# Side-chain substitutions in a nanobody against a bacterial GIY-YIG domain-containing protein

The target is a bacterial GIY-YIG domain-containing protein, with the sequence: MPDKNWSSYLLKCSDGSLYCGVTKNMENRLIKHNEGTASKDTRSRLPVKLAAIKGDFTKREAFHLEYQIKNTPTHKKIATLNDWKPEN

The starting nanobody, numbered sequentially along its chain, is: QVQLVESGGGLVQVGGSLRLSCVVSGSGSSAYLMGWYRQAPGKRREMVADIKGVGYTRYAGSVKGRFTISRDNAKKTSYLQMNNVKPEDTGVYYCRLLYSRPYWGQGTQVTVSS

Modelled complex:
Amino acid sequence: MPDKNWSSYLLKCSDGSLYCGVTKNMENRLIKHNEGTASKDTRSRLPVKLAAIKGDFTKREAFHLEYQIKNTPTHKKIATLNDWKPEN
Amino acid sequence: QVQLVESGGGLVQVGGSLRLSCVVSGSGSSAYLMGWYRQAPGKRREMVADIKGVGYTRYAGSVKGRFTISRDNAKKTSYLQMNNVKPEDTGVYYCRLLYSRPYWGQGTQVTVSS
Repeated sequence: MPDKNWSSYLLKCSDGSLYCGVTKNMENRLIKHNEGTASKDTRSRLPVKLAAIKGDFTKREAFHLEYQIKNTPTHKKIATLNDWKPEN
Repeated sequence: QVQLVESGGGLVQVGGSLRLSCVVSGSGSSAYLMGWYRQAPGKRREMVADIKGVGYTRYAGSVKGRFTISRDNAKKTSYLQMNNVKPEDTGVYYCRLLYSRPYWGQGTQVTVSS
């Protein structure tokens, strides 16, 4: 079986927007976001707070969920993450 | 503003069970990455268990199969059920919440006696 050590996550940014990403280590990633070294998008909208997370997934599953969330209206993103189920 | 309060620590006999609780206050977040860490005398704090979302859990190898992390979202509470405890489980147990940054509780002492 492929390794299942990835998570898909949503951050609430200072302007109220939601940022979606994937990571193998949520604490390190959150620190990098709030230090301004993770993403141009979040760097301009600090501080960020963890709003939702789901894992542990394979890399493919986490990126698939990220893609779906990015193509989902903002008000549905958290529900989409929480309801998502990996393939059997 | 965010506060975590651990409870349920104490003295437990080898092979016994104990349930730790951690109540979160001051958080408005729906983020649910909570965990338990422990620190034995003279050692660094180490991860014991964490929980992501709706029951995705991870455990340190030394506790896998013996400890269970769970959460009650309505009560903003995380639980660590400790079964078949060993002397090596003795230490101060800390609750952790990842929200805007890591937040820590004050710790609760667990002492495993022969």

All structures and binding outcomes described here are computational predictions, and none comes from an assay.

## CDR1 and CDR3 at the target's helix and strand

The S29Y+L33R+L98P mutant is predicted to bind far more weakly than the template, meaning the best design so far, here the starting nanobody. In the template, binder L33 rests on target M26 and I53, and binder L98 on target M26, E27 and L30. The mutant cannot be placed reliably on the target. A charge in this largely hydrophobic patch and a proline in CDR3 are both plausible causes, but neither can be separated from S29Y.

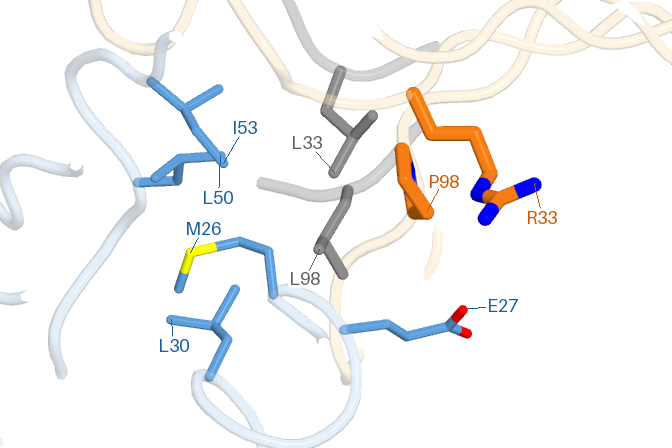
L98P and L33R near target M26, E27, L30 and I53, with old side chains in gray, new ones in orange and target residues in blue. In every panel, a dashed line is a polar contact in that particular model; the text goes by what most predictions agree on, which may be fewer bonds.

The L98V mutant is set against the template, and its predicted binding is far inferior. No dependable complex emerges. Valine remains hydrophobic but is shorter and branches closer to the backbone, so it probably cannot cover target M26, E27 and L30 as leucine does.

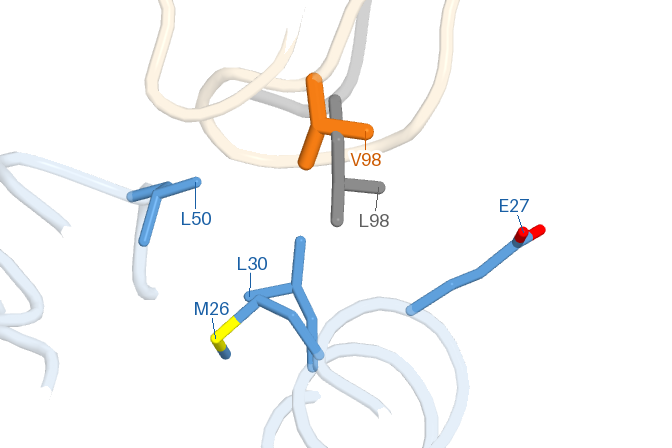
L98V, laid onto the template's pose, beside target M26, E27, L30 and L50.

With S29F alone, the binder is expected to engage the target much less readily. Binder S29 has no lasting contact with the target, yet phenylalanine leaves the binding mode uncertain. The contacts do not explain this, although a bulky ring might alter the shape of CDR1.

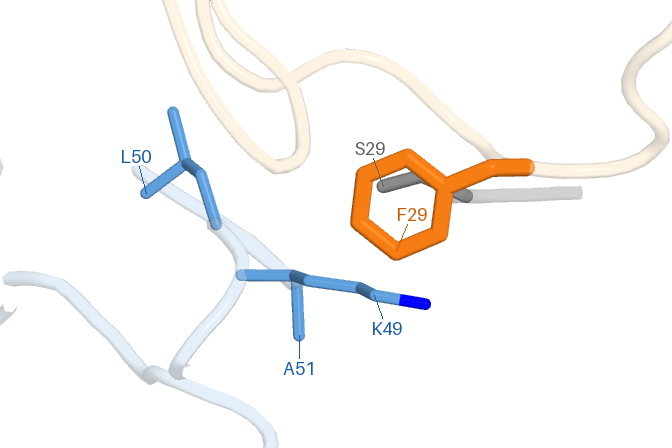
S29F, laid onto the template's pose, with target K49, L50 and A51.

## CDR2 near target D56 and CDR3 along the strand

For R58K, the computed binding is essentially unaltered. Binder R58 has no stable partner, whereas lysine forms a salt bridge with target D56. That carboxylate already pairs with binder K52, which may limit the value of another positive charge. The substitution is not adopted.

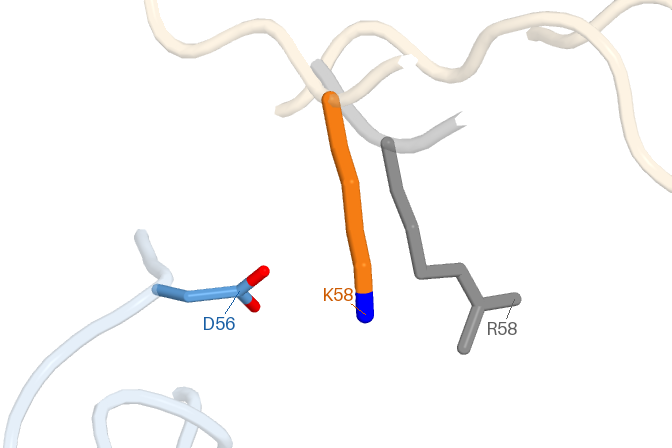
R58K beside target D56.

The L33I+V54W+Y99I mutant should, by prediction, bind far more weakly than the template. Originally, binder V54 grazes target K54, while binder Y99 lies against target K49 and shares a backbone hydrogen bond with target L50. The mutant has no well-defined placement. Tryptophan may crowd CDR2, or isoleucine at 33 may fit target M26 and I53 poorly, but no single cause is isolated.

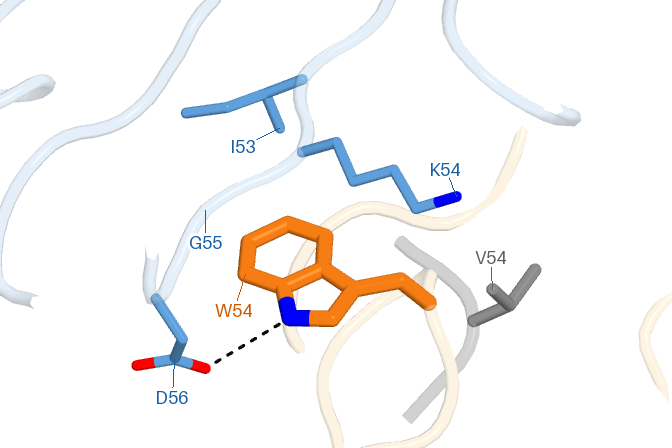
V54W near target I53, K54, G55 and D56.

Compared with the template, Y99F+S100A+R101K is far inferior in modelled binding. In the template, binder S100 makes a hydrogen bond involving the backbone with target N34, and binder R101 only brushes target L30. These conservative substitutions remove two hydroxyls and preserve the charge, yet no convincing complex results. The original contacts offer no clear reason.

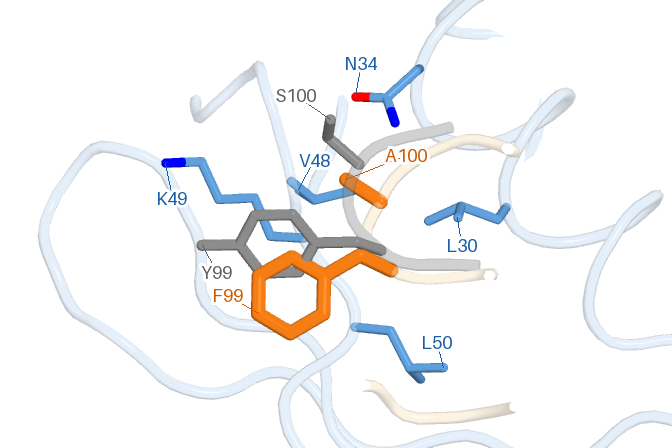
Y99F and S100A, superimposed on the template's pose, near target N34, K49 and L50.

Carrying A31G+Y56H+L98Y+S100N, the nanobody is predicted to bind much less readily. Binder A31 normally touches target A51, and binder Y56 lies over target K54, G55 and F57. The mutant's own contacts cannot be assigned. Given the sensitivity seen with L98V, tyrosine may be the wrong shape at 98, though the other substitutions could also contribute.

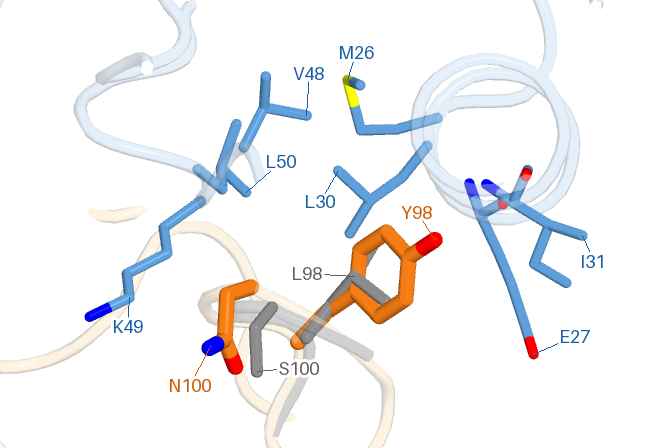
L98Y and S100N, laid onto the template's pose, among target M26, E27, L30, V48 and K49.

For K52D+Y99T+P102R, the computed binding is much weaker. In the template, binder K52 hydrogen-bonds to target S7, leans on target I53 and pairs with target D56, while binder P102 meets target E27. The mutant finds no settled orientation. Aspartate at 52 would replace attraction to target D56 with repulsion, a likely but unisolated cause.

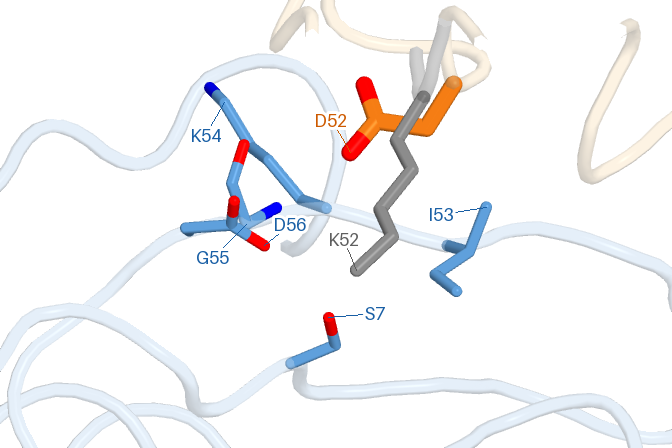
K52D, overlaid on the template's pose, near target S7, I53 and D56.

The A31L+K52F+Y56L mutant is expected to show weaker binding than the template, though the drop is less severe than the earlier ones. Its position on the target is again uncertain. Phenylalanine cannot reproduce the polar bonds from binder K52 to target S7 and D56, and leucine at 56 lacks a flat ring. Hydrophobicity alone appears a poor substitute at this partly polar site.

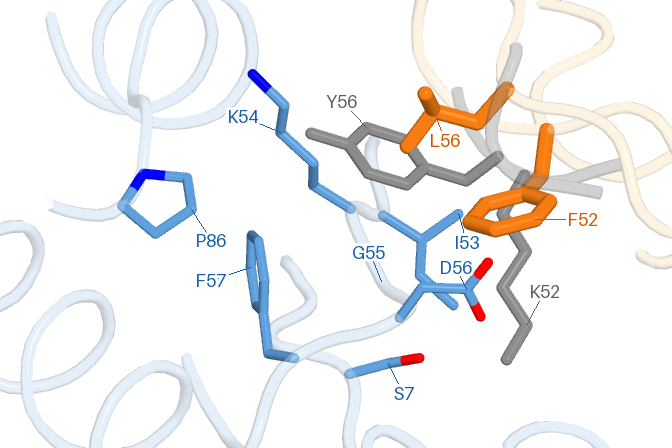
K52F and Y56L near target S7, K54, G55, D56 and F57.

Set against the template, Y56H+L98F+S100P has far inferior predicted binding. No trustworthy arrangement is obtained. Histidine offers a smaller ring to target K54, G55 and F57, phenylalanine adds bulk against the target helix, and proline constrains the backbone near target N34. Any of these could account for the loss.

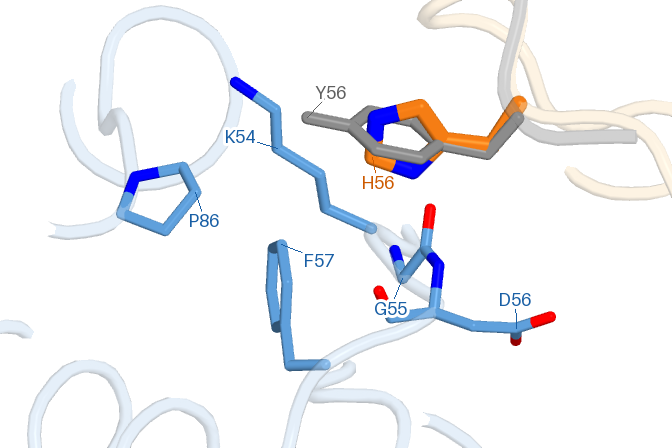
Y56H, laid onto the template's pose, with target K54, G55, D56 and F57.

## The loops facing target P47 to I53

With S30V+L33Y+G53D+Y99F, the binder is expected to attach much less readily. Binder S30 and G53 originally just reach target A51 and I53, respectively, and the mutant yields no reliable contacts for comparison. Aspartate at 53 adds bulk and charge where glycine may be needed for the CDR2 turn, but the result cannot be assigned to any one substitution.

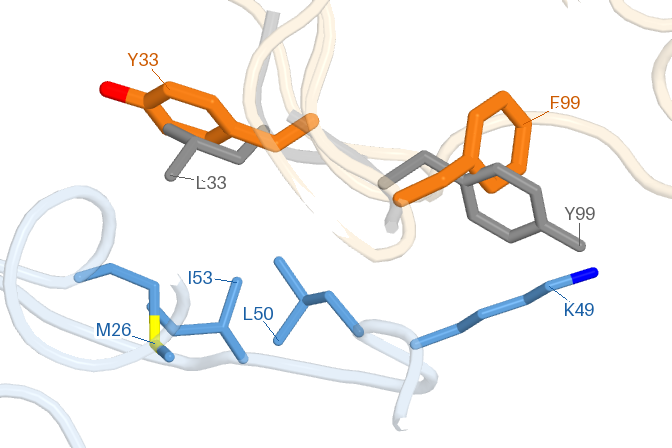
Y99F and L33Y near target M26, K49, L50 and I53.

Computed binding for S29T+A31M+G53A+Y56F is much weaker. The substitutions enlarge three small binder residues, including those beside target A51 and I53, and remove the hydroxyl from binder Y56. The geometry of the complex is unresolved, so distortion of the loops is only a conjecture.

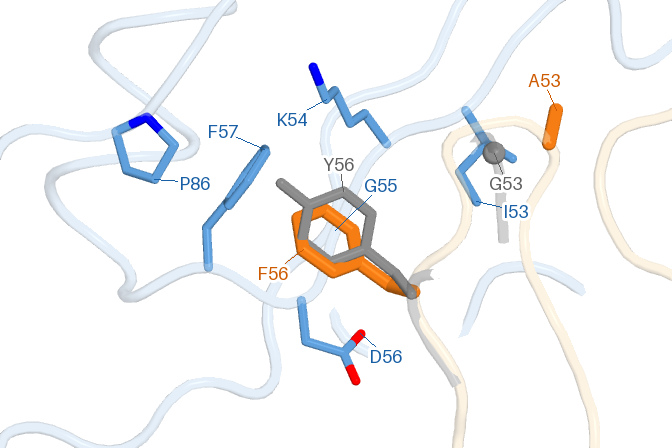
Y56F and G53A, superimposed on the template's pose, near target I53, K54, G55 and F57.

The S30T+L33Y+S100Y mutant is predicted to bind far more strongly than the template, and replaces it. Binder Y33 keeps leucine's contacts with target M26 and I53 and also reaches target L50. Binder Y100 retains the backbone hydrogen bond to target N34 while settling against target P47, V48 and K49. Binder P102 additionally meets target I31, whereas binder T30 loses serine's faint contact with target A51.

The two rings probably help by burying more nonpolar surface, although their shares are unknown. L33Y also occurs in the unfavorable S30V+L33Y+G53D+Y99F, so it does not ensure a gain.

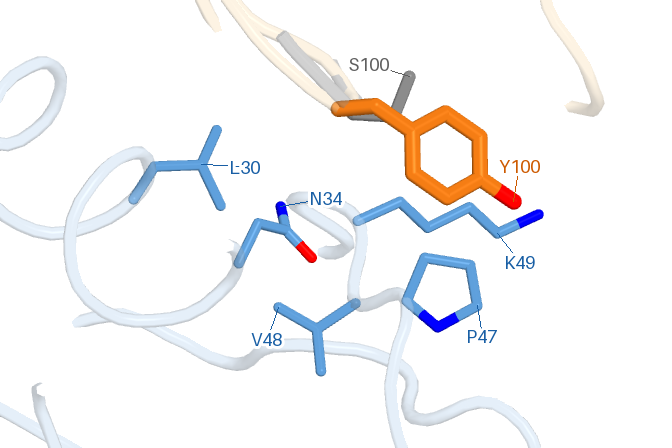
S100Y beside target N34, P47, V48 and K49.

Against this new template, Y32W+Y56L+P102S is far inferior in computed binding. In the template, binder Y32 touches target A51, binder Y56 hydrogen-bonds to target K54 and covers target K54 and G55, and binder P102 contacts target E27 and I31. The mutant has no clear docking geometry. Leucine lacks a hydrogen-bonding side chain, serine lacks proline's rigidity, and tryptophan may be too large at 32.

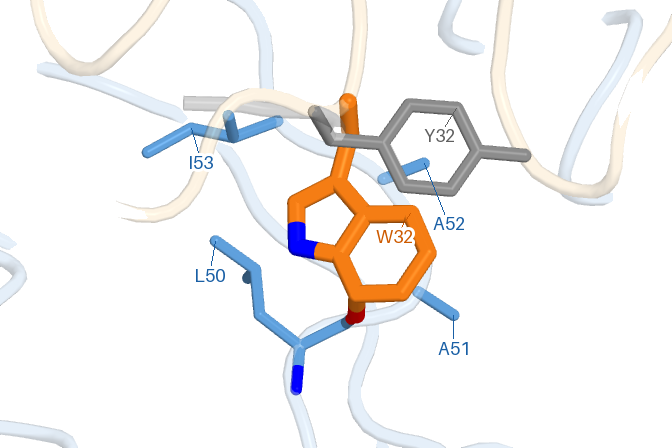
Y32W near target L50, A51, A52 and I53.

Bearing G53W+L98E+R101Y+P102N, the nanobody is modelled to bind much less readily. Binder L98 now sits among target M26, E27, L30 and L50, so glutamate would bring a negative charge into a mostly nonpolar site beside another acid. Tryptophan at 53 could also clash near target I53. Without a credible mutant complex, both explanations remain inferences.

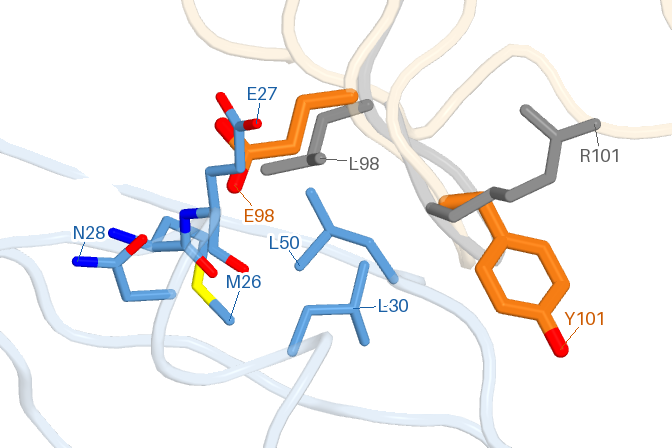
L98E and R101Y, laid onto the template's pose, near target M26, E27, L30 and L50.

For Y32L+R58K+Y99I+R101K, the computed binding is tighter, and this mutant becomes the template. Binder L32 contacts target L50 as well as A51, and binder K58 turns a marginal approach to target D56 into a salt bridge. Binder I99 gives up tyrosine's packing against target K49 but keeps the backbone bond to target L50. Binder K101, like arginine, only skims target L30.

Since R58K alone is neutral in the starting design, the fit of leucine at 32 is an attractive explanation, though it is not tested separately. An aromatic ring at 99 is evidently dispensable in this setting.

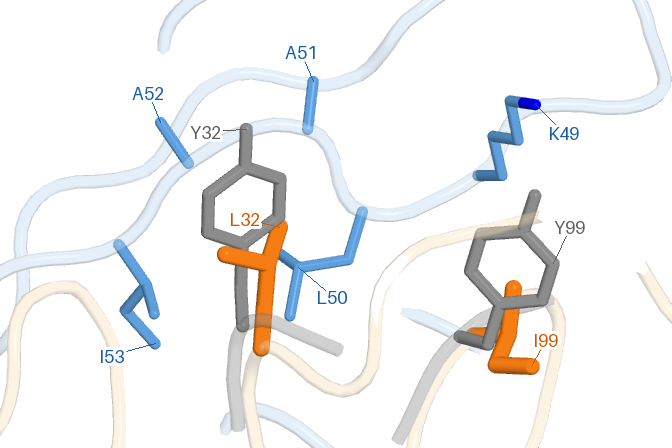
Y99I and Y32L along target K49, L50, A51, A52 and I53.

The A31L mutant is predicted to bind more strongly than the template, and is carried forward. In this background, neither alanine nor leucine at binder position 31 holds a persistent contact with the target, so the contacts leave the gain unexplained. An indirect effect on CDR1 conformation is possible.

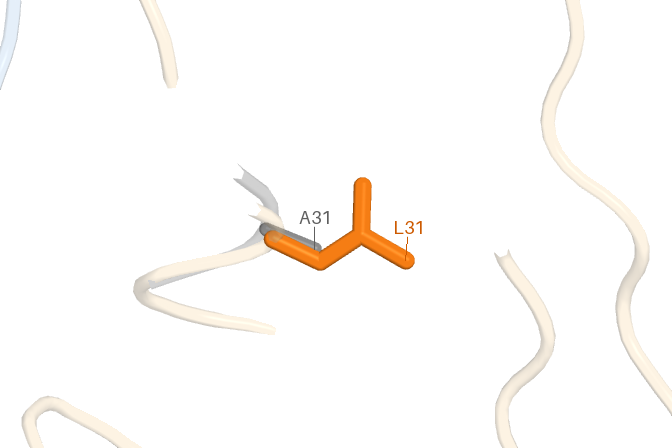
A31L, with no target residue close enough to be drawn.

When L32Y+Y33L+K58N+I99E is set against the template, its predicted binding is far inferior, and it is discarded. Binder Y32 contacts target A51 and A52 but no longer L50, and binder L33 keeps target M26 and L50 but loses I53. Binder N58 forfeits the salt bridge to target D56. Binder E99 preserves the backbone bond to target L50 and lies against target K49.

The unchanged binder K52 also loses its hydrogen bond to target S7 and its contact with target G55. The loss therefore seems to be spread across CDR1 and CDR2.

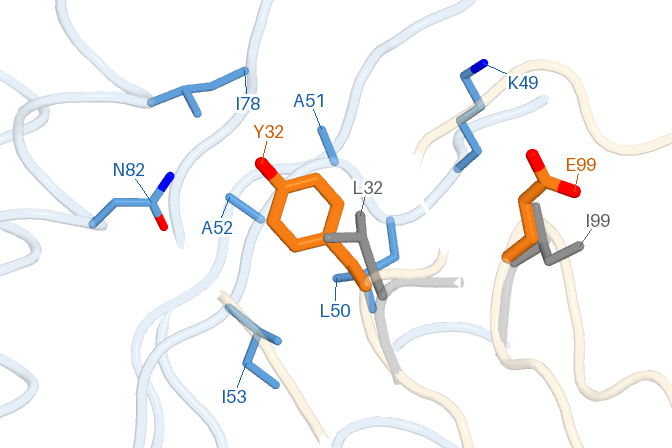
L32Y and I99E near target K49, L50, A51 and A52.

## The interface as a whole

The best design overall is S30T+A31L+Y32L+L33Y+R58K+Y99I+S100Y+R101K. Its interface is modelled with confidence, and its predicted binding is far stronger than that of the starting nanobody.

Its sequence is: QVQLVESGGGLVQVGGSLRLSCVVSGSGSTLLYMGWYRQAPGKRREMVADIKGVGYTKYAGSVKGRFTISRDNAKKTSYLQMNNVKPEDTGVYYCRLLIYKPYWGQGTQVTVSS

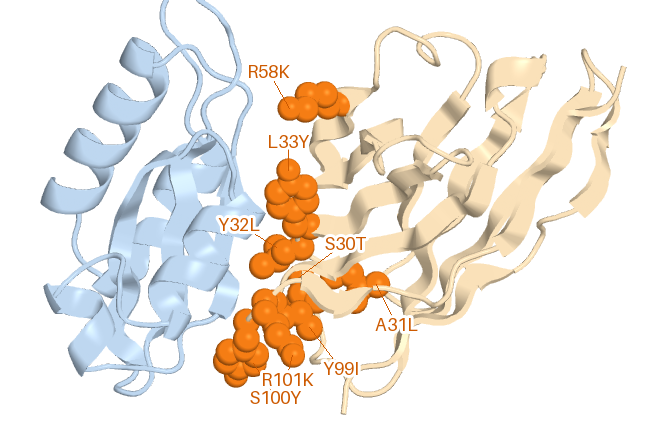
The final complex, with the target in pale blue, the binder in pale orange and side chains that differ from the start as orange spheres.

The predictions favor broad nonpolar coverage of the target from P47 to I53. Binder L32 lies on target L50 and A51, binder Y33 spans target M26, L50 and I53, and binder Y100 covers target P47 to K49, although each arrives with other substitutions. Backbone hydrogen bonds link binder positions 99 and 100 to target L50 and N34. Leucine is also favored at binder position 31, despite having no steady contact.

Against the target helix, the favored binder keeps leucine at 98 and proline at 102. Positive side chains meet the target's acids, with binder R96 pairing with target E27, and binder K52 and K58 with target D56.

The clearest substitutions to avoid are valine at binder position 98 and phenylalanine at 29, each predicted to be very damaging on its own. Combined mutants also argue, less directly, against aromatic, acidic or proline residues at 98, against enlarging binder G53, and against replacing binder K52, Y56 or P102.